Client: The target is a type II toxin-antitoxin system PemK/MazF family toxin from a Thorarchaeota archaeon: MKHIQVRIRDIVYFDLGETRGHETNKTRPCLVTAIPSEAPHGKGPAGMVVVLPLTSSQHNFWTEVRVRKKGKMKNDSFVLCHQIRALDSSRAERRIAEIGSREMKRVKQVLRIMLGI

The starting nanobody is: QVQLQESGGGLVQAGGSLKLSCTASGLTLNLYTMGWFRQIARKKREFVASIIWVADNINYLDSVKGRFIISRDDAKNTLYLQMNSLKPEDTAVYYCAAARLGNLPNPSAKYAYWGQGTQVTVSS

Predicted complex (target, then binder):
């Protein structure tokens, strides 16, 4: 069993699904946004992470936050805040970067506006 | 009351640089796309650059890409345009503009607020 440890603000490649027949494996870079088991007021469910996928394609939506190339990233990328999802933490394969505090603040602001909170 | 105030224009030799500023008051910039436009006398205003403030998502007119750099200072509510390798063709009045998020149906979204403009003149 292989587990990598991930932290909030990490960019990590996650295996997003099983292949069928001639399909290729889908491994995508994602921003780790929350780890429910590390909630500040008590234990949340274990084995889960909340992530936002990244793309290098610019679509000019306000829900897509630019993050600068850093670590092992190949390009500047956009955090797809509207594609928020939860994953089993065992799907984490490779940590490639950590985004800056300003970039994370922008992601949180977009999430707040988008979710009405 | 919403106000956009440009500064930093002037006369510069071809190949030189200028940095324009636009200070915004009366706006929560995280709810706006901010843009730079320019107008040559008796011609239509031309898009130059924009930033979706909350997302830090930036676009440029193809002819200025690589030469012009948009940036900002959140604490000062200020948008910048660093203009490098200036050409006589860049001579224009430059305007700062703001367009509200959520009401932008396409790339030609209407900018509701405009500054008064600052003249940039590039001599040969």
């Amino acid at each position: 069993m292989k587990h990598i440890q991930v932290r909030i603000r990490d960019i990590v490649y996650f295996d997003l699904g099983e292949t069928r027949g001639h399909e290729t494996n889908k491994t995508r870079p994602c921003l780790v946004t929350a780890i429910p088991s590390e909630a500040p007021h008590g234990k949340g469910p274990a084995g889960m992470v909340v992530v936002l996928p990244l793309t290098s394609s610019q679509h000019n939506f306000w829900t897509e936050v630019r993050v600068r190339k850093k670590g092992k990233m190949k390009n500047d990328s956009f955090v797809l805040c509207h594609q928020i999802r939860a994953l089993d933490s065992s799907r984490a394969e490779r940590r490639i970067a950590e985004i800056g505090s300003r970039e994370m603040k922008r992601v949180k602001q977009v999430l707040r506006i988008m979710l009405g909170i | 009351q919403v106000q956009l105030q440009e500064s930093g224009g002037g006369l510069v030799q071809a190949g030189g640089s200028l940095k324009l500023s636009c200070t915004a008051s009366g706006l929560t910039l995280n709810l706006y796309t901010m843009g730079w436009f320019r107008q040559i006398a008796r011609k239509k205003r031309e898009f130059v650059a924009s930033i979706i403030w909350v997302a830090d998502n930036i676009n440029y007119l193809d002819s200025v890409k690589g030469r012009f750099i948009i940036s900002r200072d959140d604490a000062k509510n200020t948008l910048y345009l660093q203009m490098n390798s200036l050409k006589p063709e860049d001579t224009a009045v430059y305007y700062c503009a703001a367009a509200r998020l959520g009401n932008l149906p396409n790339p030609s979204a209407k900018y509701a607020y405009w500054g008064q403009g600052t003249q940039v003149t590039v001599s040969s």

Consultant: All structures and binding outcomes here are computed predictions, not laboratory measurements.

Client: What does N57Y/N59L in CDR2 do?

Consultant: Predicted affinity decreases sharply. Binder N57 and N59 start out hydrogen-bonded to target loop residues Q58 and N60, respectively. The variant has no reliable pose, perhaps because bulkier, greasier side chains suit that polar loop poorly. The starting design remains the current lead.

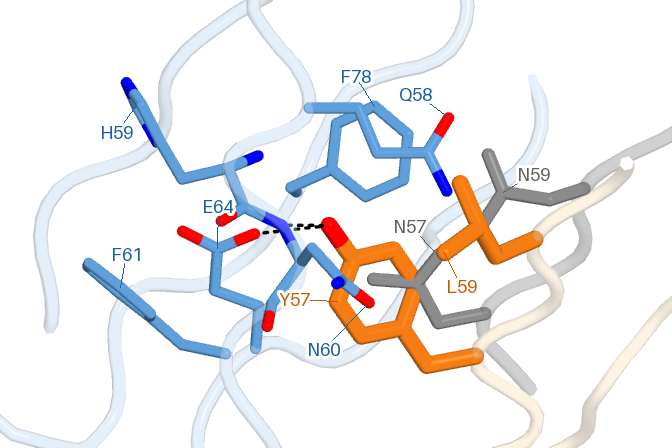
N57Y/N59L near target Q58 and N60, with old side chains gray, new ones orange and target residues blue. Here and below, any dashes link polar atoms that lie close in one sampled model; the description keeps to bonds found in a majority of the models.

Client: And T28D/L29I/A55S/I58T, across CDR1 and CDR2?

Consultant: It scores far below the current lead. Binder T28 and L29 have no stable target contact, whereas A55 rests against target V65 and pairs its backbone with that of R66. The backbone of binder I58 bonds to target Q58. The variant cannot be placed confidently, so the cause stays open.

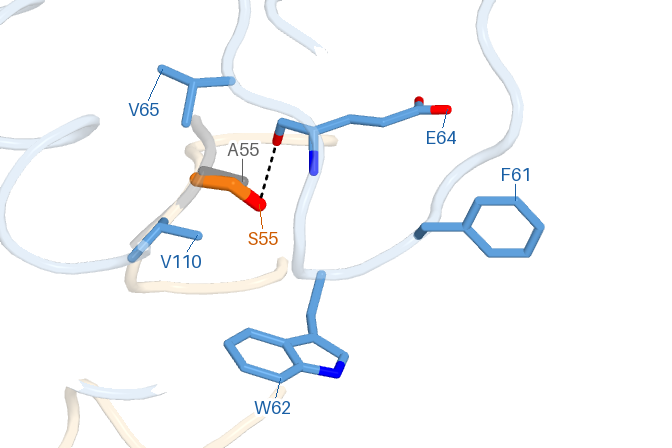
A55S beside target W62, E64 and V65.

Client: What about L31A/I58S?

Consultant: Computed binding goes down steeply, with no dependable pose. In the current lead, CDR1's L31 only grazes target I113, and I58 bonds through its backbone, which serine retains. Those contacts hardly explain such a loss; the larger side chains may support the binder's own loops.

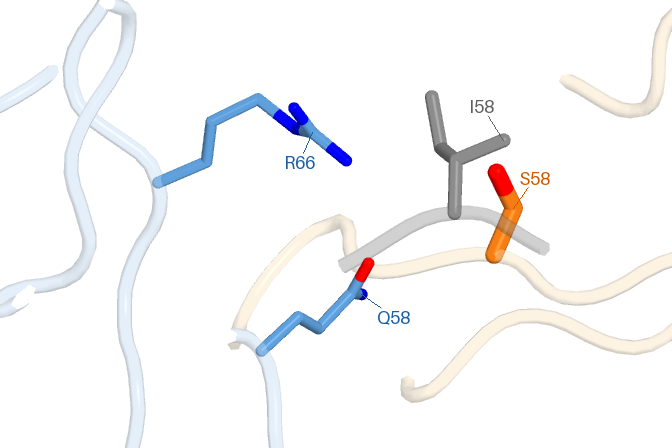
I58S with target Q58 and R66.

Client: How does N30Y/S108A fare?

Consultant: The modelled interaction gets stronger, and this variant becomes the current lead. In CDR1, N30 only brushes target helix residues Q109 and I113, while Y30 packs against both, and neighbouring L31 now settles on I113 too. The broad ring probably covers helix surface that asparagine cannot. CDR3 position 108 makes no lasting contact either way, though the replacements are not tested separately.

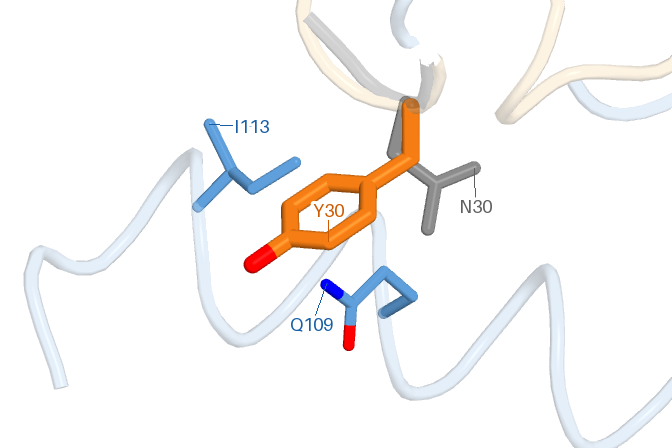
N30Y beside target Q109 and I113.

Client: What happens with A55L/N57D/I58V/L101D?

Consultant: This set is expected to reduce affinity greatly. Binder A55 and CDR3's L101 both lie against target W62, while binder N57 and I58 bond to target Q58. No trustworthy pose emerges. Leucine may crowd position 55, and aspartate at 101 would put a charge against an aromatic surface, but neither can be singled out.

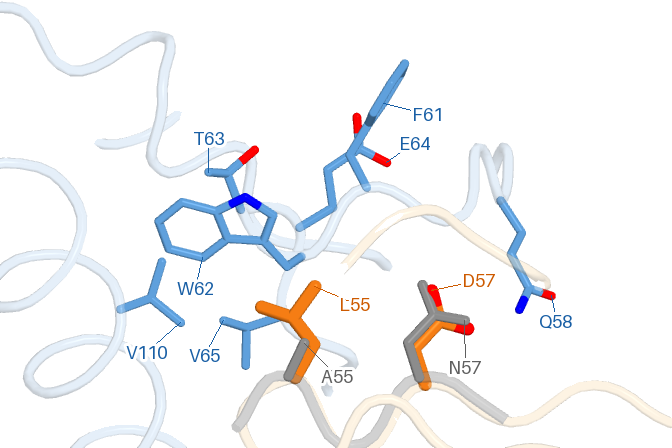
A55L/N57D, overlaid on the current lead's pose, near target Q58, W62 and V65.

Client: And Y30T/V54W/I58D/L101M?

Consultant: Predicted affinity falls a long way, and the variant's placement is uncertain. It removes the binder's Y30 ring and enlarges CDR2's V54, which sits against target Q109 and V110. Tryptophan may be too big there, although the other replacements could also contribute.

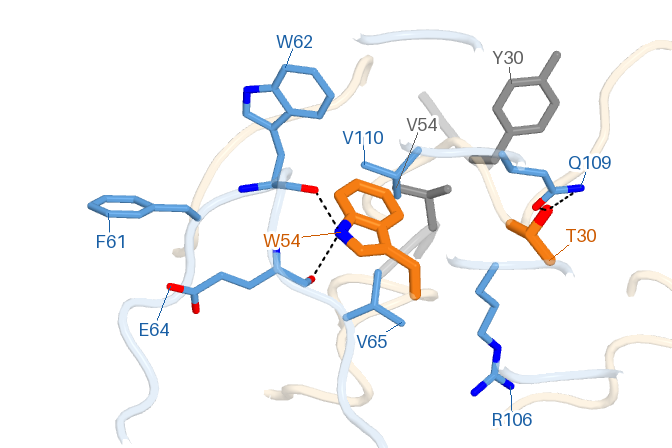
V54W/Y30T near target W62, Q109 and V110.

Client: What does N103K/P105I in CDR3 do?

Consultant: It scores below the current lead. Neither original residue holds a steady contact; K103 skims target N60 and F61, and I105 packs against N60. New contacts form with target H59, W62 and I113, but binder I52 and N59 lose their hold on N60. That loss may outweigh the gains.

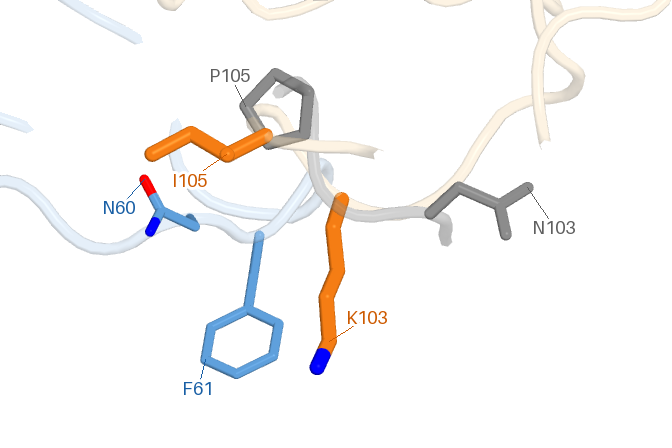
N103K/P105I beside target N60 and F61.

Client: How about Y30S/V54L/A55T/I58T?

Consultant: The modelled interaction gets weaker. Binder L54 keeps valine's partners, T55 additionally reaches target E64, and T58 adds a hydrogen bond to target R66. However, S30 loses the tyrosine's helix packing, binder L31 leaves target I113, and binder D56 loses its backbone bond to R66. Uncovering the helix plausibly costs more than the new contacts return.

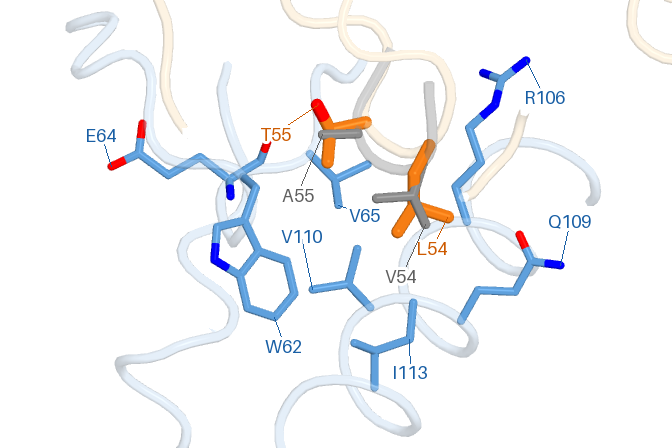
A55T/V54L among target W62, E64, V65, Q109 and V110.

Client: What of Y30S/N57S/I58T/Y111E?

Consultant: Computed binding drops heavily, leaving no convincing pose. Serines replace both the ring on the target helix and the asparagine bonded to target Q58, and may be too short for either job. CDR3's Y111 has no steady target contact, so its share is unclear.

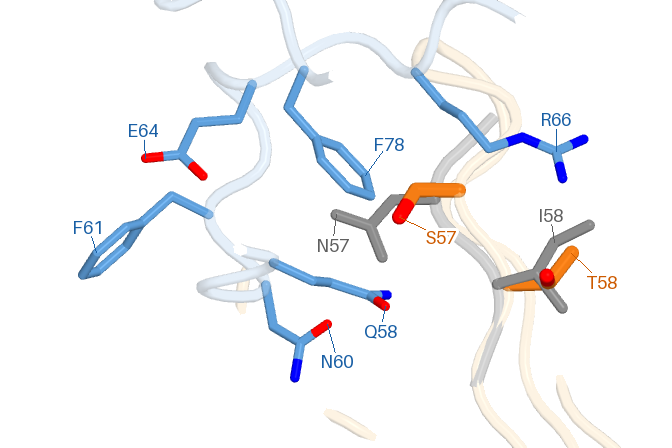
N57S/I58T, superimposed on the current lead's pose, near target Q58, N60 and R66.

Client: And L31A/I52L?

Consultant: This variant scores far below the current lead and has no well-defined pose. Binder L31 normally leans on target I113, and CDR2's I52 on target N60 and W62. Alanine shortens the first side chain and leucine moves the branch of the second, so shape may matter as much as hydrophobicity.

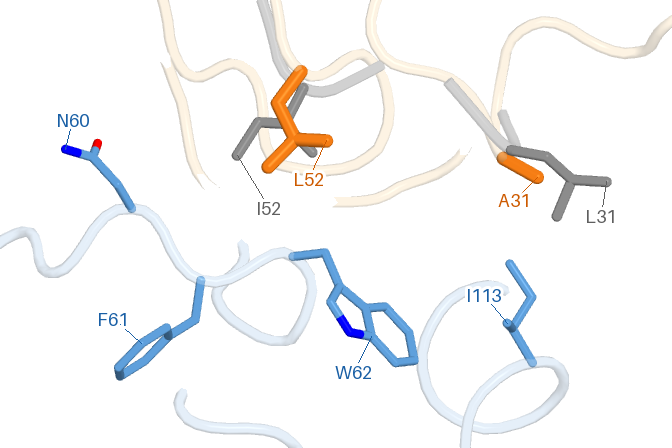
I52L/L31A with target N60, W62 and I113.

Client: What comes of N57Q/K110S?

Consultant: Predicted affinity increases, and both replacements join the current lead. Binder N57 bonds to target Q58; Q57 instead hydrogen-bonds to the backbone of target N60, F61 and E64 and packs against N60 and F78. The extra methylene seems to let the same amide reach the loop's main chain. Binder D56 also gains packing on target R66. CDR3 position 110 has no stable contact before or after, making Q57 the likelier contributor.

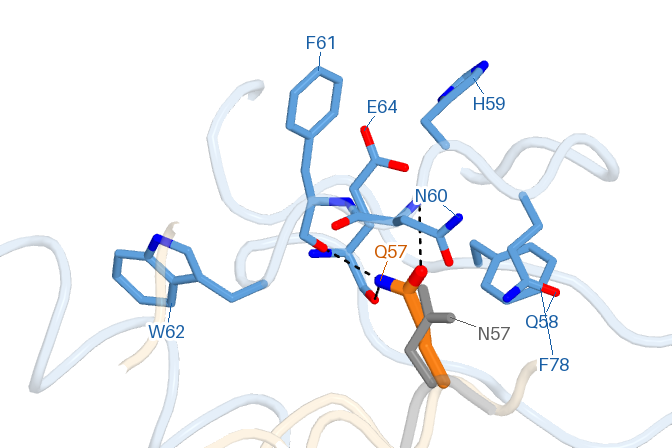
N57Q among target Q58, N60, F61, E64 and F78.

Client: How does V54A/G102A do?

Consultant: Computed binding goes down. Binder V54 packs against target Q109 and V110, whereas A54 only brushes V65, R106 and V110. CDR3 position 102 grazes target W62 as either residue, so the missing valine methyl groups are the more probable cause.

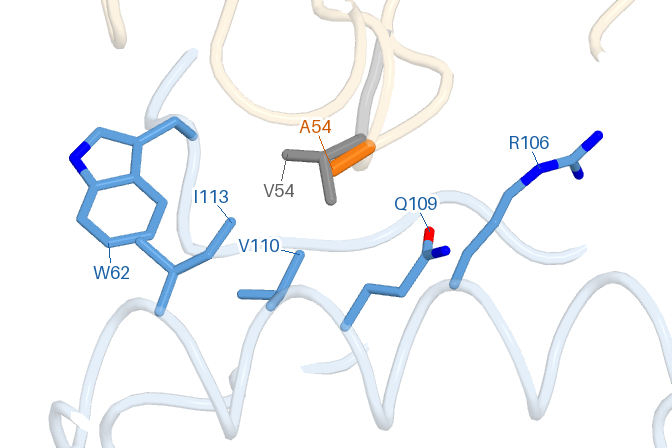
V54A near target R106, Q109 and V110.

Client: What about Y30N/V54E/I58Y/P105H?

Consultant: The modelled interaction gets much weaker, with no reliable pose. In the current lead, Y30 packs against and hydrogen-bonds to target Q109, V54 meets Q109 and V110, I58 bonds to Q58, and P105 now rests on N60. Losing the ring and pressing glutamate against hydrophobic V110 are both plausible penalties.

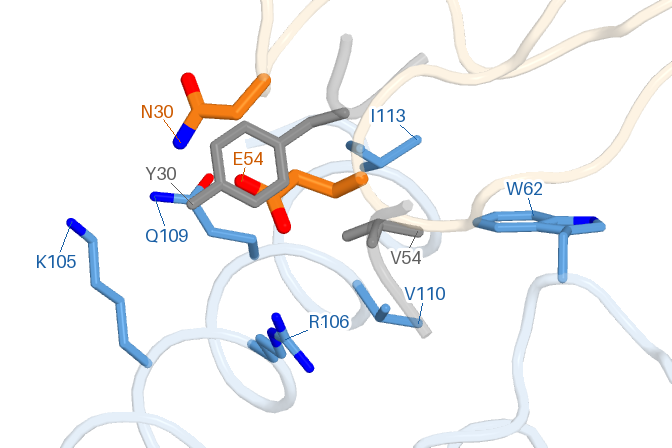
V54E/Y30N beside target Q109, V110 and I113.

Client: And Y30F/V54L/D56N/G102Q?

Consultant: Expected affinity is greatly reduced. CDR2's D56 forms salt bridges with target R66 and R106, which neutral N56 loses while keeping the backbone bond. Binder F30, lacking the hydroxyl, gives up target Q109 for I113. Binder L54 adds packing on W62 and I113, and Q102 loses a faint W62 contact. The missing charge is a strong suspect, though it is not isolated.

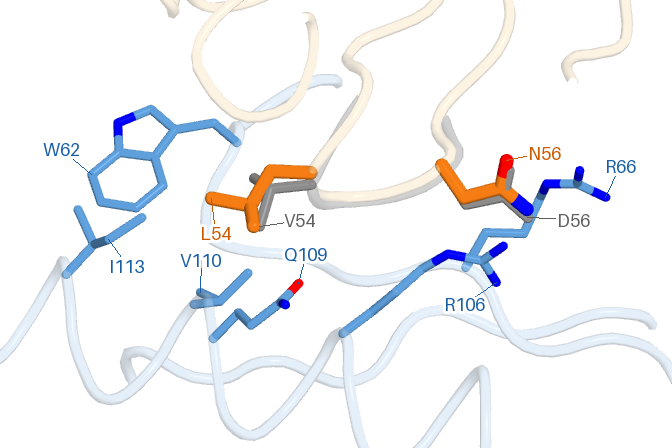
V54L/D56N with target R66, R106, Q109 and V110.

Client: What does I52F/G102R do?

Consultant: It scores far below the current lead. Binder F52 keeps target W62 but loses N60, and R102 finds no steady partner. Binder A55 comes off W62, and Q57 loses its bond to N60 and its packing on F78. The larger ring may displace CDR2, and new salt bridges from binder D56 and D74 to target R68 and R106 do not make up the difference.

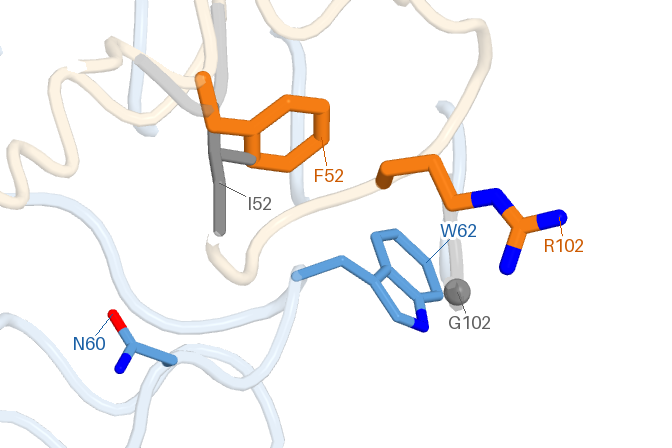
I52F/G102R near target N60 and W62.

Client: How about M34L/L101I/L104S/P105I?

Consultant: Computed binding goes up, and this variant becomes the current lead. In CDR3, I101 packs against target W62 and I105 against target N60, just as their predecessors do. Binder positions 34, in CDR1, and 104 make no steady contact either way. The isoleucines may fit more snugly, but the contacts do not explain the gain. P105I also appears in a weaker-scoring variant with N103K, so it is no guarantee alone.

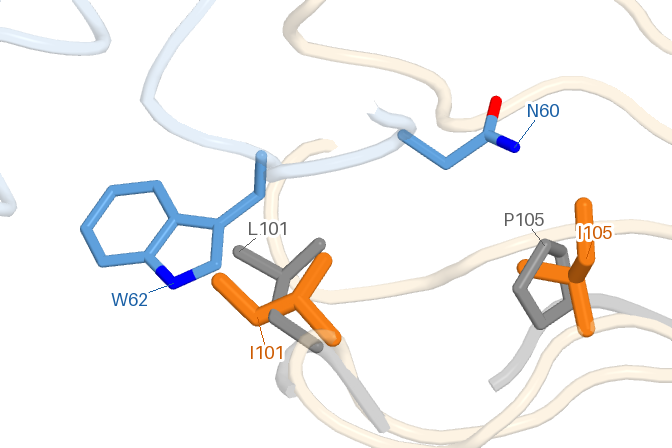
L101I/P105I beside target N60 and W62.

Client: Which design is best overall?

Consultant: The one carrying N30Y/M34L/N57Q/L101I/L104S/P105I/S108A/K110S. It scores far above the start, and its interface is predicted with confidence.

Its sequence is: QVQLQESGGGLVQAGGSLKLSCTASGLTLYLYTLGWFRQIARKKREFVASIIWVADQINYLDSVKGRFIISRDDAKNTLYLQMNSLKPEDTAVYYCAAARIGNSINPAASYAYWGQGTQVTVSS

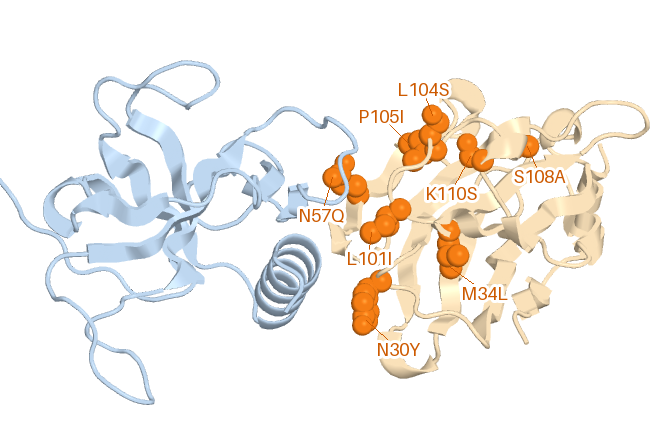
The whole final complex, with the target pale blue, the binder pale orange and side chains that differ from the start as orange spheres.

Client: What does this target want from a binder?

Consultant: The predictions favor covering the target helix at Q109, V110 and I113 with a tyrosine at binder position 30, a leucine at 31 and a compact valine at 54. Around target W62 and N60, they favor branched aliphatic side chains at 52, 101 and 105, plus a small alanine at 55, whose backbone pairs with target R66.

The favored polar contacts come from CDR2: an acidic D56 for target R66 and R106, a glutamine at 57 long enough to reach the target loop's backbone, and N59 bonding to target N60. Binder I58 bonds through its backbone, yet every variant replacing it scores lower, always alongside other replacements.

The predictions argue against shrinking binder positions 30, 31 or 54, putting great bulk or charge at 54, reshaping 52, or neutralizing 56. Because every variant combines replacements, these preferences remain inferences.